Engineer: What is the target, and where does the binder sit?

Analyst: It is the tail tape measure protein of Mycobacteroides abscessus, or possibly one domain of it. The binder, a nanobody, is modelled against a helical surface. All structures and binding outcomes here are computer predictions, not measurements.

Engineer: The target sequence is MAVELASGYVSATVRFDGVNKGISKLFDNVQRQAVSAGRKTGSAYAKALADEAKAAEQQVKKLTDAVVKSRDKEADQAGKLKVILEKLNEAREAGTKGSKLTALSEAHASAMRKQQAAASELAKDLDAVARAQKRASDAQSAIDKSSKPIRNQVSKLLSG

The starting nanobody is QVQLQESGGGLVQAGGSLRLSCAASEHTVGIYTMGWFRQAPGKEREFVAAINWNAGDTYYADSVKGRFTISRDNAKRTQYLQMSSLKPEDTAVYYCAAANNVLIDPRPEAYKYWGQGTQVTVSS

Predicted complex (target, then binder):
Amino acid sequence: MAVELASGYVSATVRFDGVNKGISKLFDNVQRQAVSAGRKTGSAYAKALADEAKAAEQQVKKLTDAVVKSRDKEADQAGKLKVILEKLNEAREAGTKGSKLTALSEAHASAMRKQQAAASELAKDLDAVARAQKRASDAQSAIDKSSKPIRNQVSKLLSG
Amino acid sequence: QVQLQESGGGLVQAGGSLRLSCAASEHTVGIYTMGWFRQAPGKEREFVAAINWNAGDTYYADSVKGRFTISRDNAKRTQYLQMSSLKPEDTAVYYCAAANNVLIDPRPEAYKYWGQGTQVTVSS
């Protein structure tokens, strides 16, 4: 974590602070793209900002699709759990015993595990999309902090 | 800075139709939900409909479900609210709104950007 990390002063600080990793990654990506594109004009910098913004939006889109799917799956499993719980409760109220009650209890436990797994997957997808949203927000902030000519060029690039 | 501009409001007879439009002045990274709210005189602002621009997911208030349809045109950065079977109770100022959330939230607190509003008046 040497002197190069100090030349990327903000980058080195954020690499050791996991909470600020998204900001460091945004600045690193923009900085690397500007250097590789020959940072001689505002046009190269504007293109680097636009490219990062597009990449961040694409990431949010993919992760949003995943969240929608895991939300629907969790809702489906929750509905199935509700049905089996109702059947188990009806059986208990009717005095059902023996292997039939045991089978309903096992089905309920299985439905609970499936719903818990679906809820855990949804929670992970929500966390992932929140991180991608932060990347997109950081990209917009970088555009907003740039000069007016740069912002105008970025706006044109994003519209095309 | 994104600005939202509504259009398409006006006076219409009960049973009629109107299409509201909301155009964004520029592409802005981080906007994933767009929606419509309305406010009648002396009442609280209420949710009407919203659409997720990334996933195409939609959500409607019960009072408008089946009569209103929200849609979008990504190329024009414009969303539309098609209103059909209009009732005098639909009379209100209609506001376009935009949010950073990827999942639709019907609470006005979730919306960061707001238009100026367009009047819809439904006469009997």

Numbering runs sequentially along each chain. What touches what?

Analyst: In the binder's CDR1 loop, His27, Val29 and Tyr32 lie around target Glu57, Val60, Gln133 and Gln140. CDR2 reaches target Lys61 and Arg71, while CDR3 meets target Thr64, Val67, Val129 and Gln133.

Engineer: True or false: the binder swap Y32S boosts affinity.

Analyst: False; predicted affinity drops. Tyr32 rests against target Val60 and Gln133, and serine is probably too short to fill that space. The variant has no reliable pose.

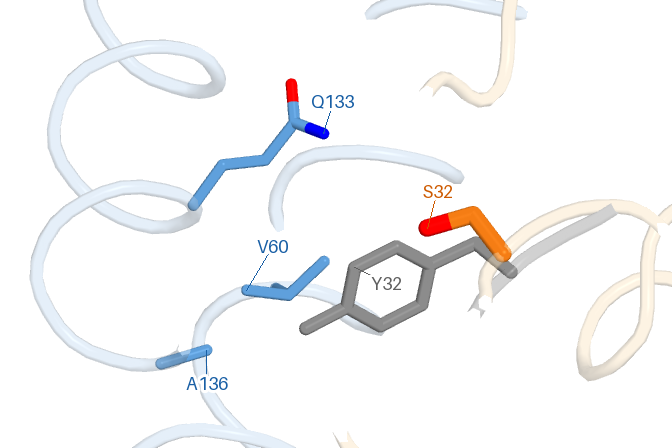
Y32S overlaid on the earlier pose near target Val60 and Gln133, with the old side chain gray, the new one orange and target residues blue. The close-ups each come from a single predicted structure, whose polar contacts are dashed; some don't hold up in repeat predictions, and the text doesn't count them.

Engineer: Which binds more tightly, G30Y or the starting design?

Analyst: The starting design, as modelled. Gly30 in CDR1 only grazes target Glu57. With tyrosine no clear pose emerges, perhaps because the loop cannot accommodate a ring there.

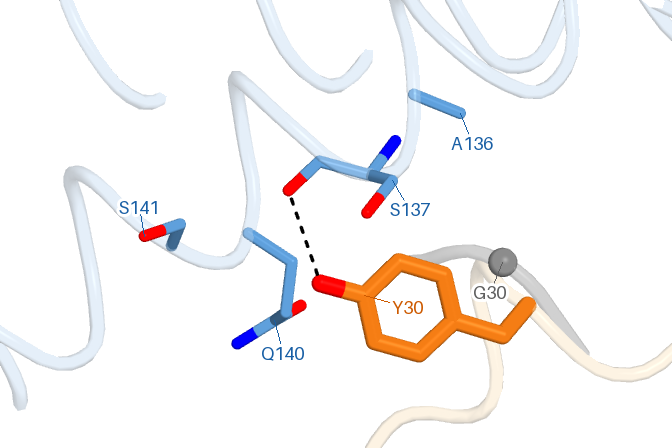
G30Y beside target Ala136, Ser137 and Gln140.

Engineer: Does L103K make the binder stickier?

Analyst: No, it is predicted to be less sticky. Leu103 in CDR3 leans on target Val67. Lysine leaves the placement uncertain, and its charge likely suits that hydrophobic contact poorly.

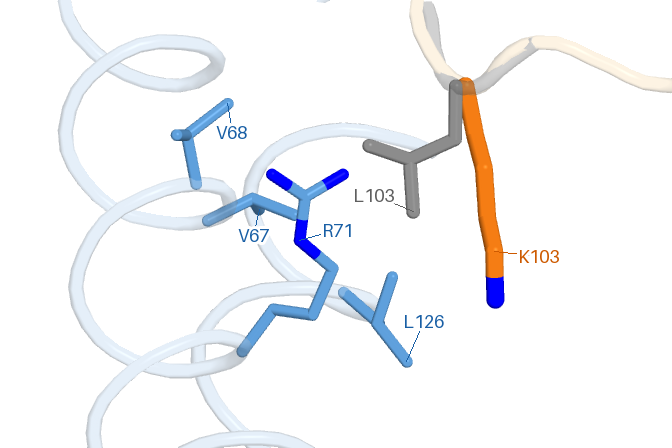
L103K overlaid on the earlier pose near target Val67 and Arg71.

Engineer: True or false: N54S raises affinity.

Analyst: False; computed affinity stays about level, so the swap is not kept. This CDR2 position still touches target Lys61 but loses its backbone hydrogen bond there. Binder Tyr32 replaces His27 in hydrogen bonding to target Glu57, and binder Asp57 picks up target Val68, so the changes may cancel.

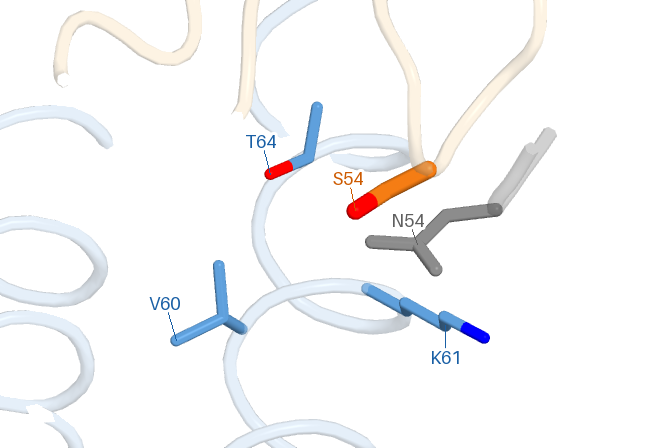
N54S beside target Val60, Lys61 and Thr64.

Engineer: Compare V29L with the starting design: which holds tighter?

Analyst: The prediction favors the start. Val29 nestles among target Glu57, Ala136 and Gln140, with a backbone hydrogen bond to the last. Leucine gives no dependable pose and may be too long.

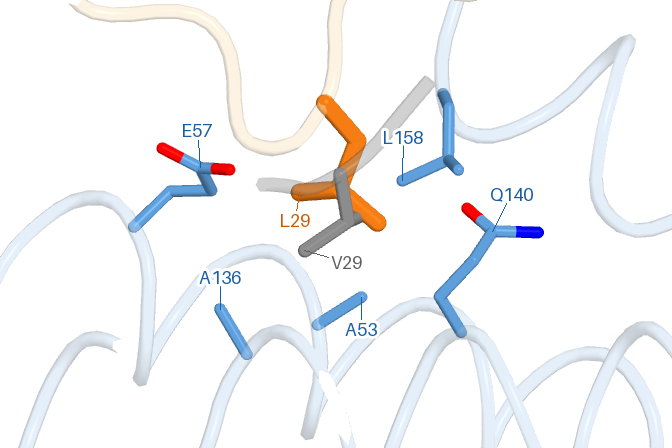
V29L among target Glu57, Ala136 and Gln140.

Engineer: Is W53L stickier?

Analyst: Yes, stickier in the prediction, making it the best design so far. Neither residue at this CDR2 position touches the target consistently, so the effect is presumably indirect. Target Glu57 loses its hydrogen bond to binder His27 but gains bonds to the Gly30 backbone and to Tyr32, which also settles against it.

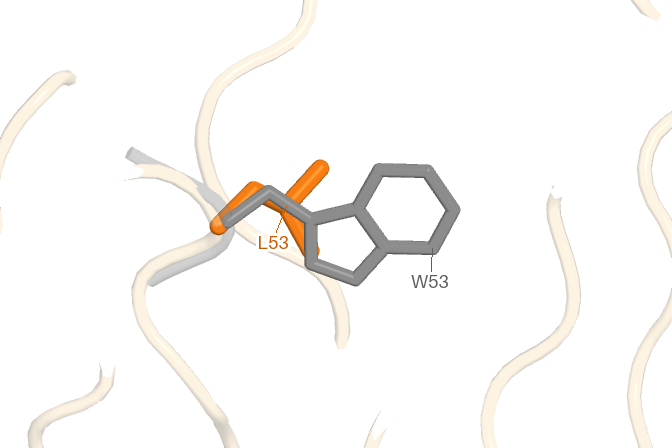
W53L with the old binder overlaid on the new pose and no target residue near enough to draw.

Engineer: True or false: adding D57E improves affinity.

Analyst: True, predicted affinity rises, and the swap stays. The binder's new Glu57 in CDR2 keeps the salt bridge to target Arg71 but gives up target Val68, while binder Leu103 loses contact with that arginine. The longer side chain may form a better bridge, though the contacts alone don't explain the gain.

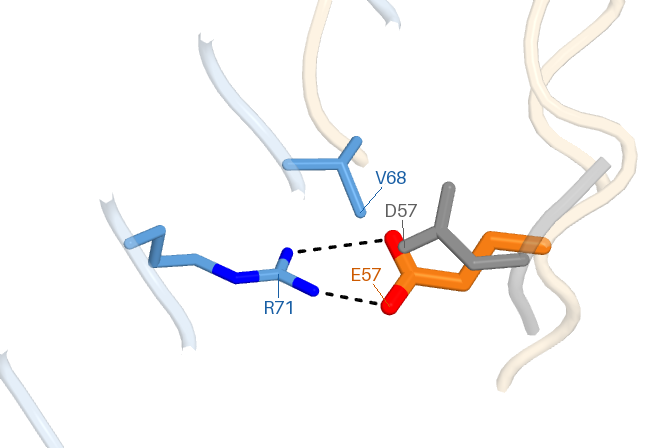
D57E beside target Val68 and Arg71.

Engineer: Which binds more tightly, L103F or the best design so far, W53L/D57E?

Analyst: W53L/D57E, by a wide predicted margin. Leucine fits against target Val67, whereas phenylalanine yields no trustworthy pose. Both are hydrophobic, which suggests that shape matters too.

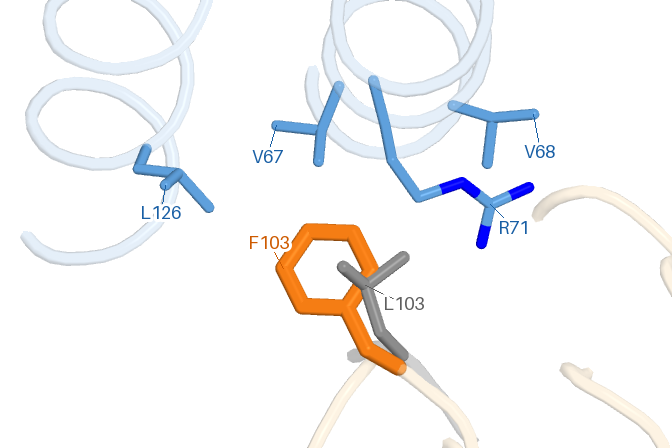
L103F overlaid on the earlier pose near target Val67 and Leu126.

Engineer: Does Y32H make it stickier?

Analyst: Yes, it is modelled as stickier and carries forward. Histidine keeps the hydrogen bond to target Glu57 and the contact with Val60, but no longer presses against target Glu57 or Gln133. That glutamine now touches binder Asn100 and trades a backbone hydrogen bond with it for one with Val102. Binder Val29 also reaches target Ala53. A smaller polar ring may let both loops seat better.

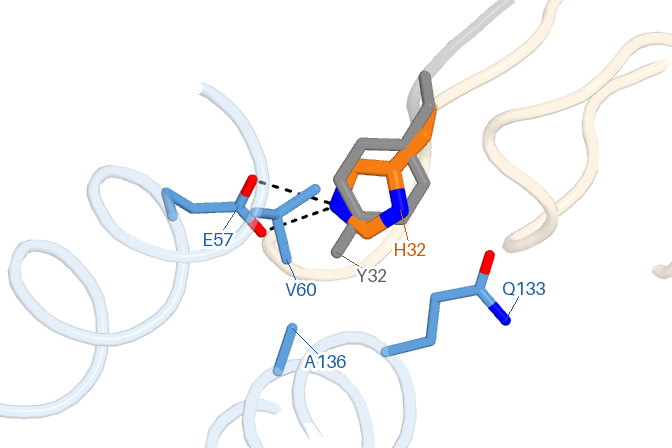
Y32H beside target Glu57, Val60 and Gln133.

Engineer: True or false: A55L boosts the affinity of Y32H/W53L/D57E.

Analyst: False; predicted affinity falls sharply. Ala55 in CDR2 just brushes target Thr64 and Asp65. The leucine variant cannot be placed reliably, possibly because it crowds that polar spot.

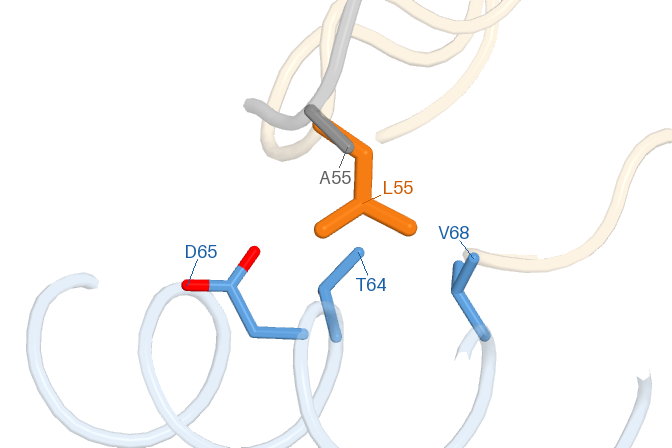
A55L overlaid on the earlier pose near target Thr64 and Asp65.

Engineer: With binder His32 in place, which holds tighter, L103F or the best design so far?

Analyst: The best design so far, again by a large computed margin. Leucine's contact with target Val67 gives way to an uncertain pose, so the CDR1 swap does not appear to make room for phenylalanine.

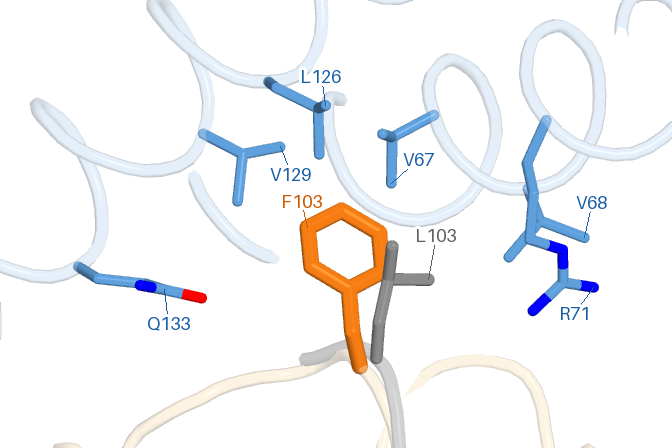
L103F overlaid on the earlier pose near target Val67, Val129 and Gln133.

Engineer: Is N54K stickier?

Analyst: No, it is expected to be less sticky. Asn54 touches only target Lys61. Lysine adds a backbone hydrogen bond there, a salt bridge to target Glu57, and contact with Val60 and Thr64. Target Gln133 also rests against binder His32 instead of Asn100. These contacts don't explain the decline, though a positive charge beside target Lys61 may be costly.

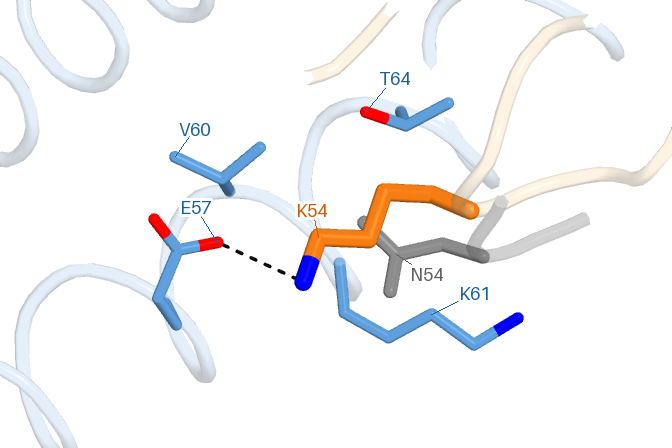
N54K among target Glu57, Val60, Lys61 and Thr64.

Engineer: True or false: V102I increases affinity.

Analyst: False; modelled affinity drops steeply. Val102 in CDR3 sits between target Thr64, Val129 and Gln133, with a backbone hydrogen bond to the glutamine. Isoleucine is only a carbon larger yet finds no clear pose, suggesting a snug space.

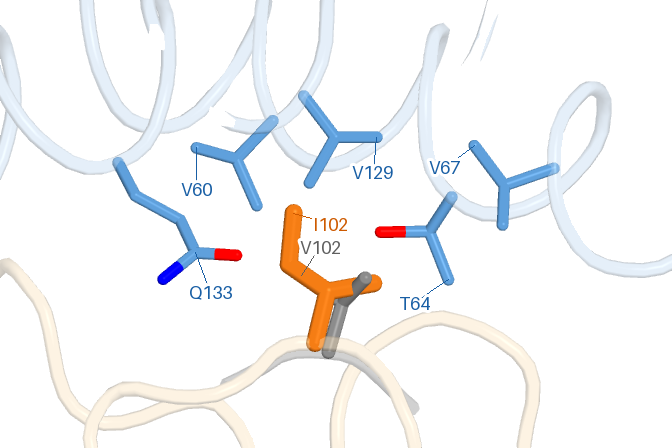
V102I among target Thr64, Val129 and Gln133.

Engineer: Compare G30L with the best design so far: which binds more tightly?

Analyst: The best design so far; G30L is predicted to be far weaker. Leucine touches target Ser137 and Gln140, but glycine's backbone hydrogen bond to target Glu57 disappears, as does the bond from binder His32. Binder Val29 and Asn100 lose packing too. New hydrogen bonds from binder His27, Thr28 and Asn100 apparently don't compensate.

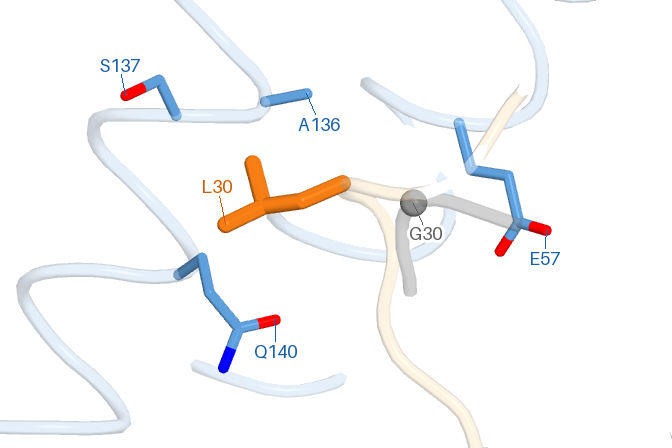
G30L near target Glu57, Ser137 and Gln140.

Engineer: Does G30I make it stickier?

Analyst: No, far less sticky in the prediction. Isoleucine likewise exchanges the bond to target Glu57 for contact with Ser137 and Gln140, and the binder sits differently. The loop may need glycine's small size or backbone flexibility.

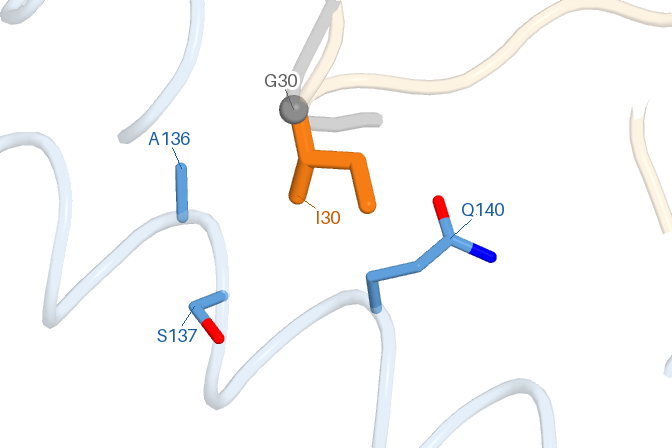
G30I near target Ala136, Ser137 and Gln140, with the old binder overlaid on the new pose.

Engineer: True or false: V29F raises affinity.

Analyst: False; computed affinity is much lower. Val29 now fits among target Ala53, Glu57, Ala136 and Gln140, keeping its backbone hydrogen bond. Phenylalanine, like leucine, leaves the pose unresolved, probably through excess bulk.

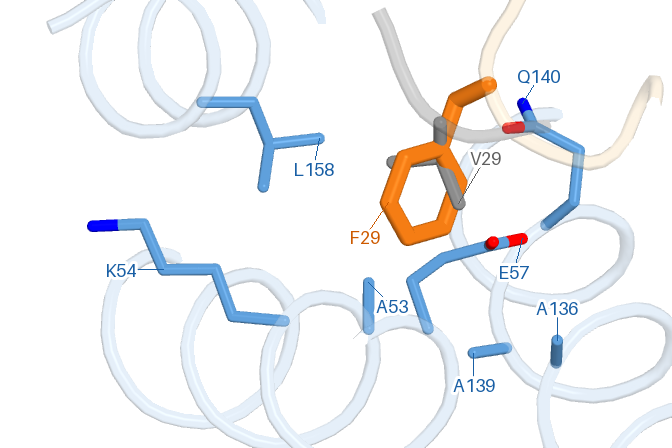
V29F among target Ala53, Glu57, Ala136 and Gln140.

Engineer: Which binds more tightly, N54Y or the best design so far?

Analyst: N54Y is predicted to, and it is kept. Tyrosine retains the contact with target Lys61, spreads over Val60 and Thr64, and hydrogen bonds to target Glu57, which binder His32 now also rests against. Lysine reaches the same residues, so the advantage may lie in covering them with an uncharged ring.

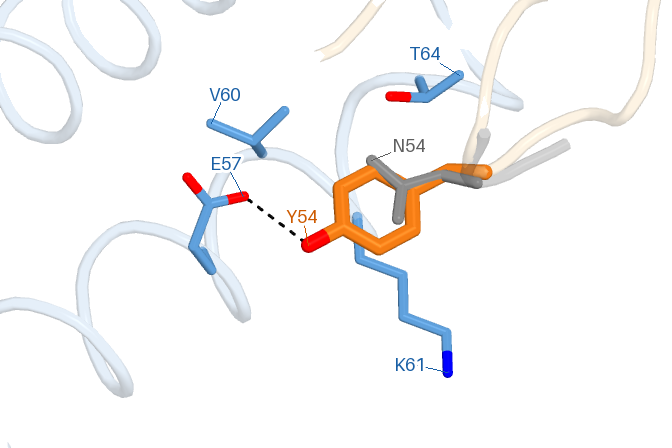
N54Y among target Glu57, Val60, Lys61 and Thr64.

Engineer: Which design is best overall?

Analyst: Y32H/W53L/N54Y/D57E, which has a confidently modelled interface and far better predicted binding than the start. Its sequence is QVQLQESGGGLVQAGGSLRLSCAASEHTVGIHTMGWFRQAPGKEREFVAAINLYAGETYYADSVKGRFTISRDNAKRTQYLQMSSLKPEDTAVYYCAAANNVLIDPRPEAYKYWGQGTQVTVSS

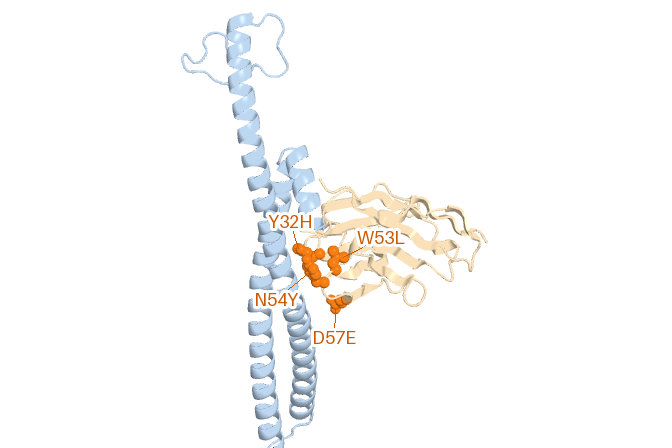
The final complex, with the target pale blue, the binder pale orange and the Y32H/W53L/N54Y/D57E side chains as orange spheres.

Engineer: So what does this target want from a binder?

Analyst: The predictions favor hydrogen bonds converging on target Glu57, from the binder's Gly30 backbone and the polar rings of His32 and Tyr54. They favor closely fitting aliphatic side chains: Val29 against target Ala53 and Gln140, Val102 between target Thr64, Val129 and Gln133, and Leu103 on target Val67. Glutamate is preferred to aspartate opposite target Arg71, and leucine to tryptophan at binder position 53.

Binder His27, Lys112 and Tyr113 also meet target Gln140, Asn100 meets target Gln133, and binder Glu26 lies near the like-charged target Asp144, but no swap tests those positions.

On the binder, the predictions argue against extra bulk at 29, 30, 55 and 102, serine at 32, lysine at 54 or 103, and phenylalanine at 103. They favor matching size and charge to each spot over simply adding contacts.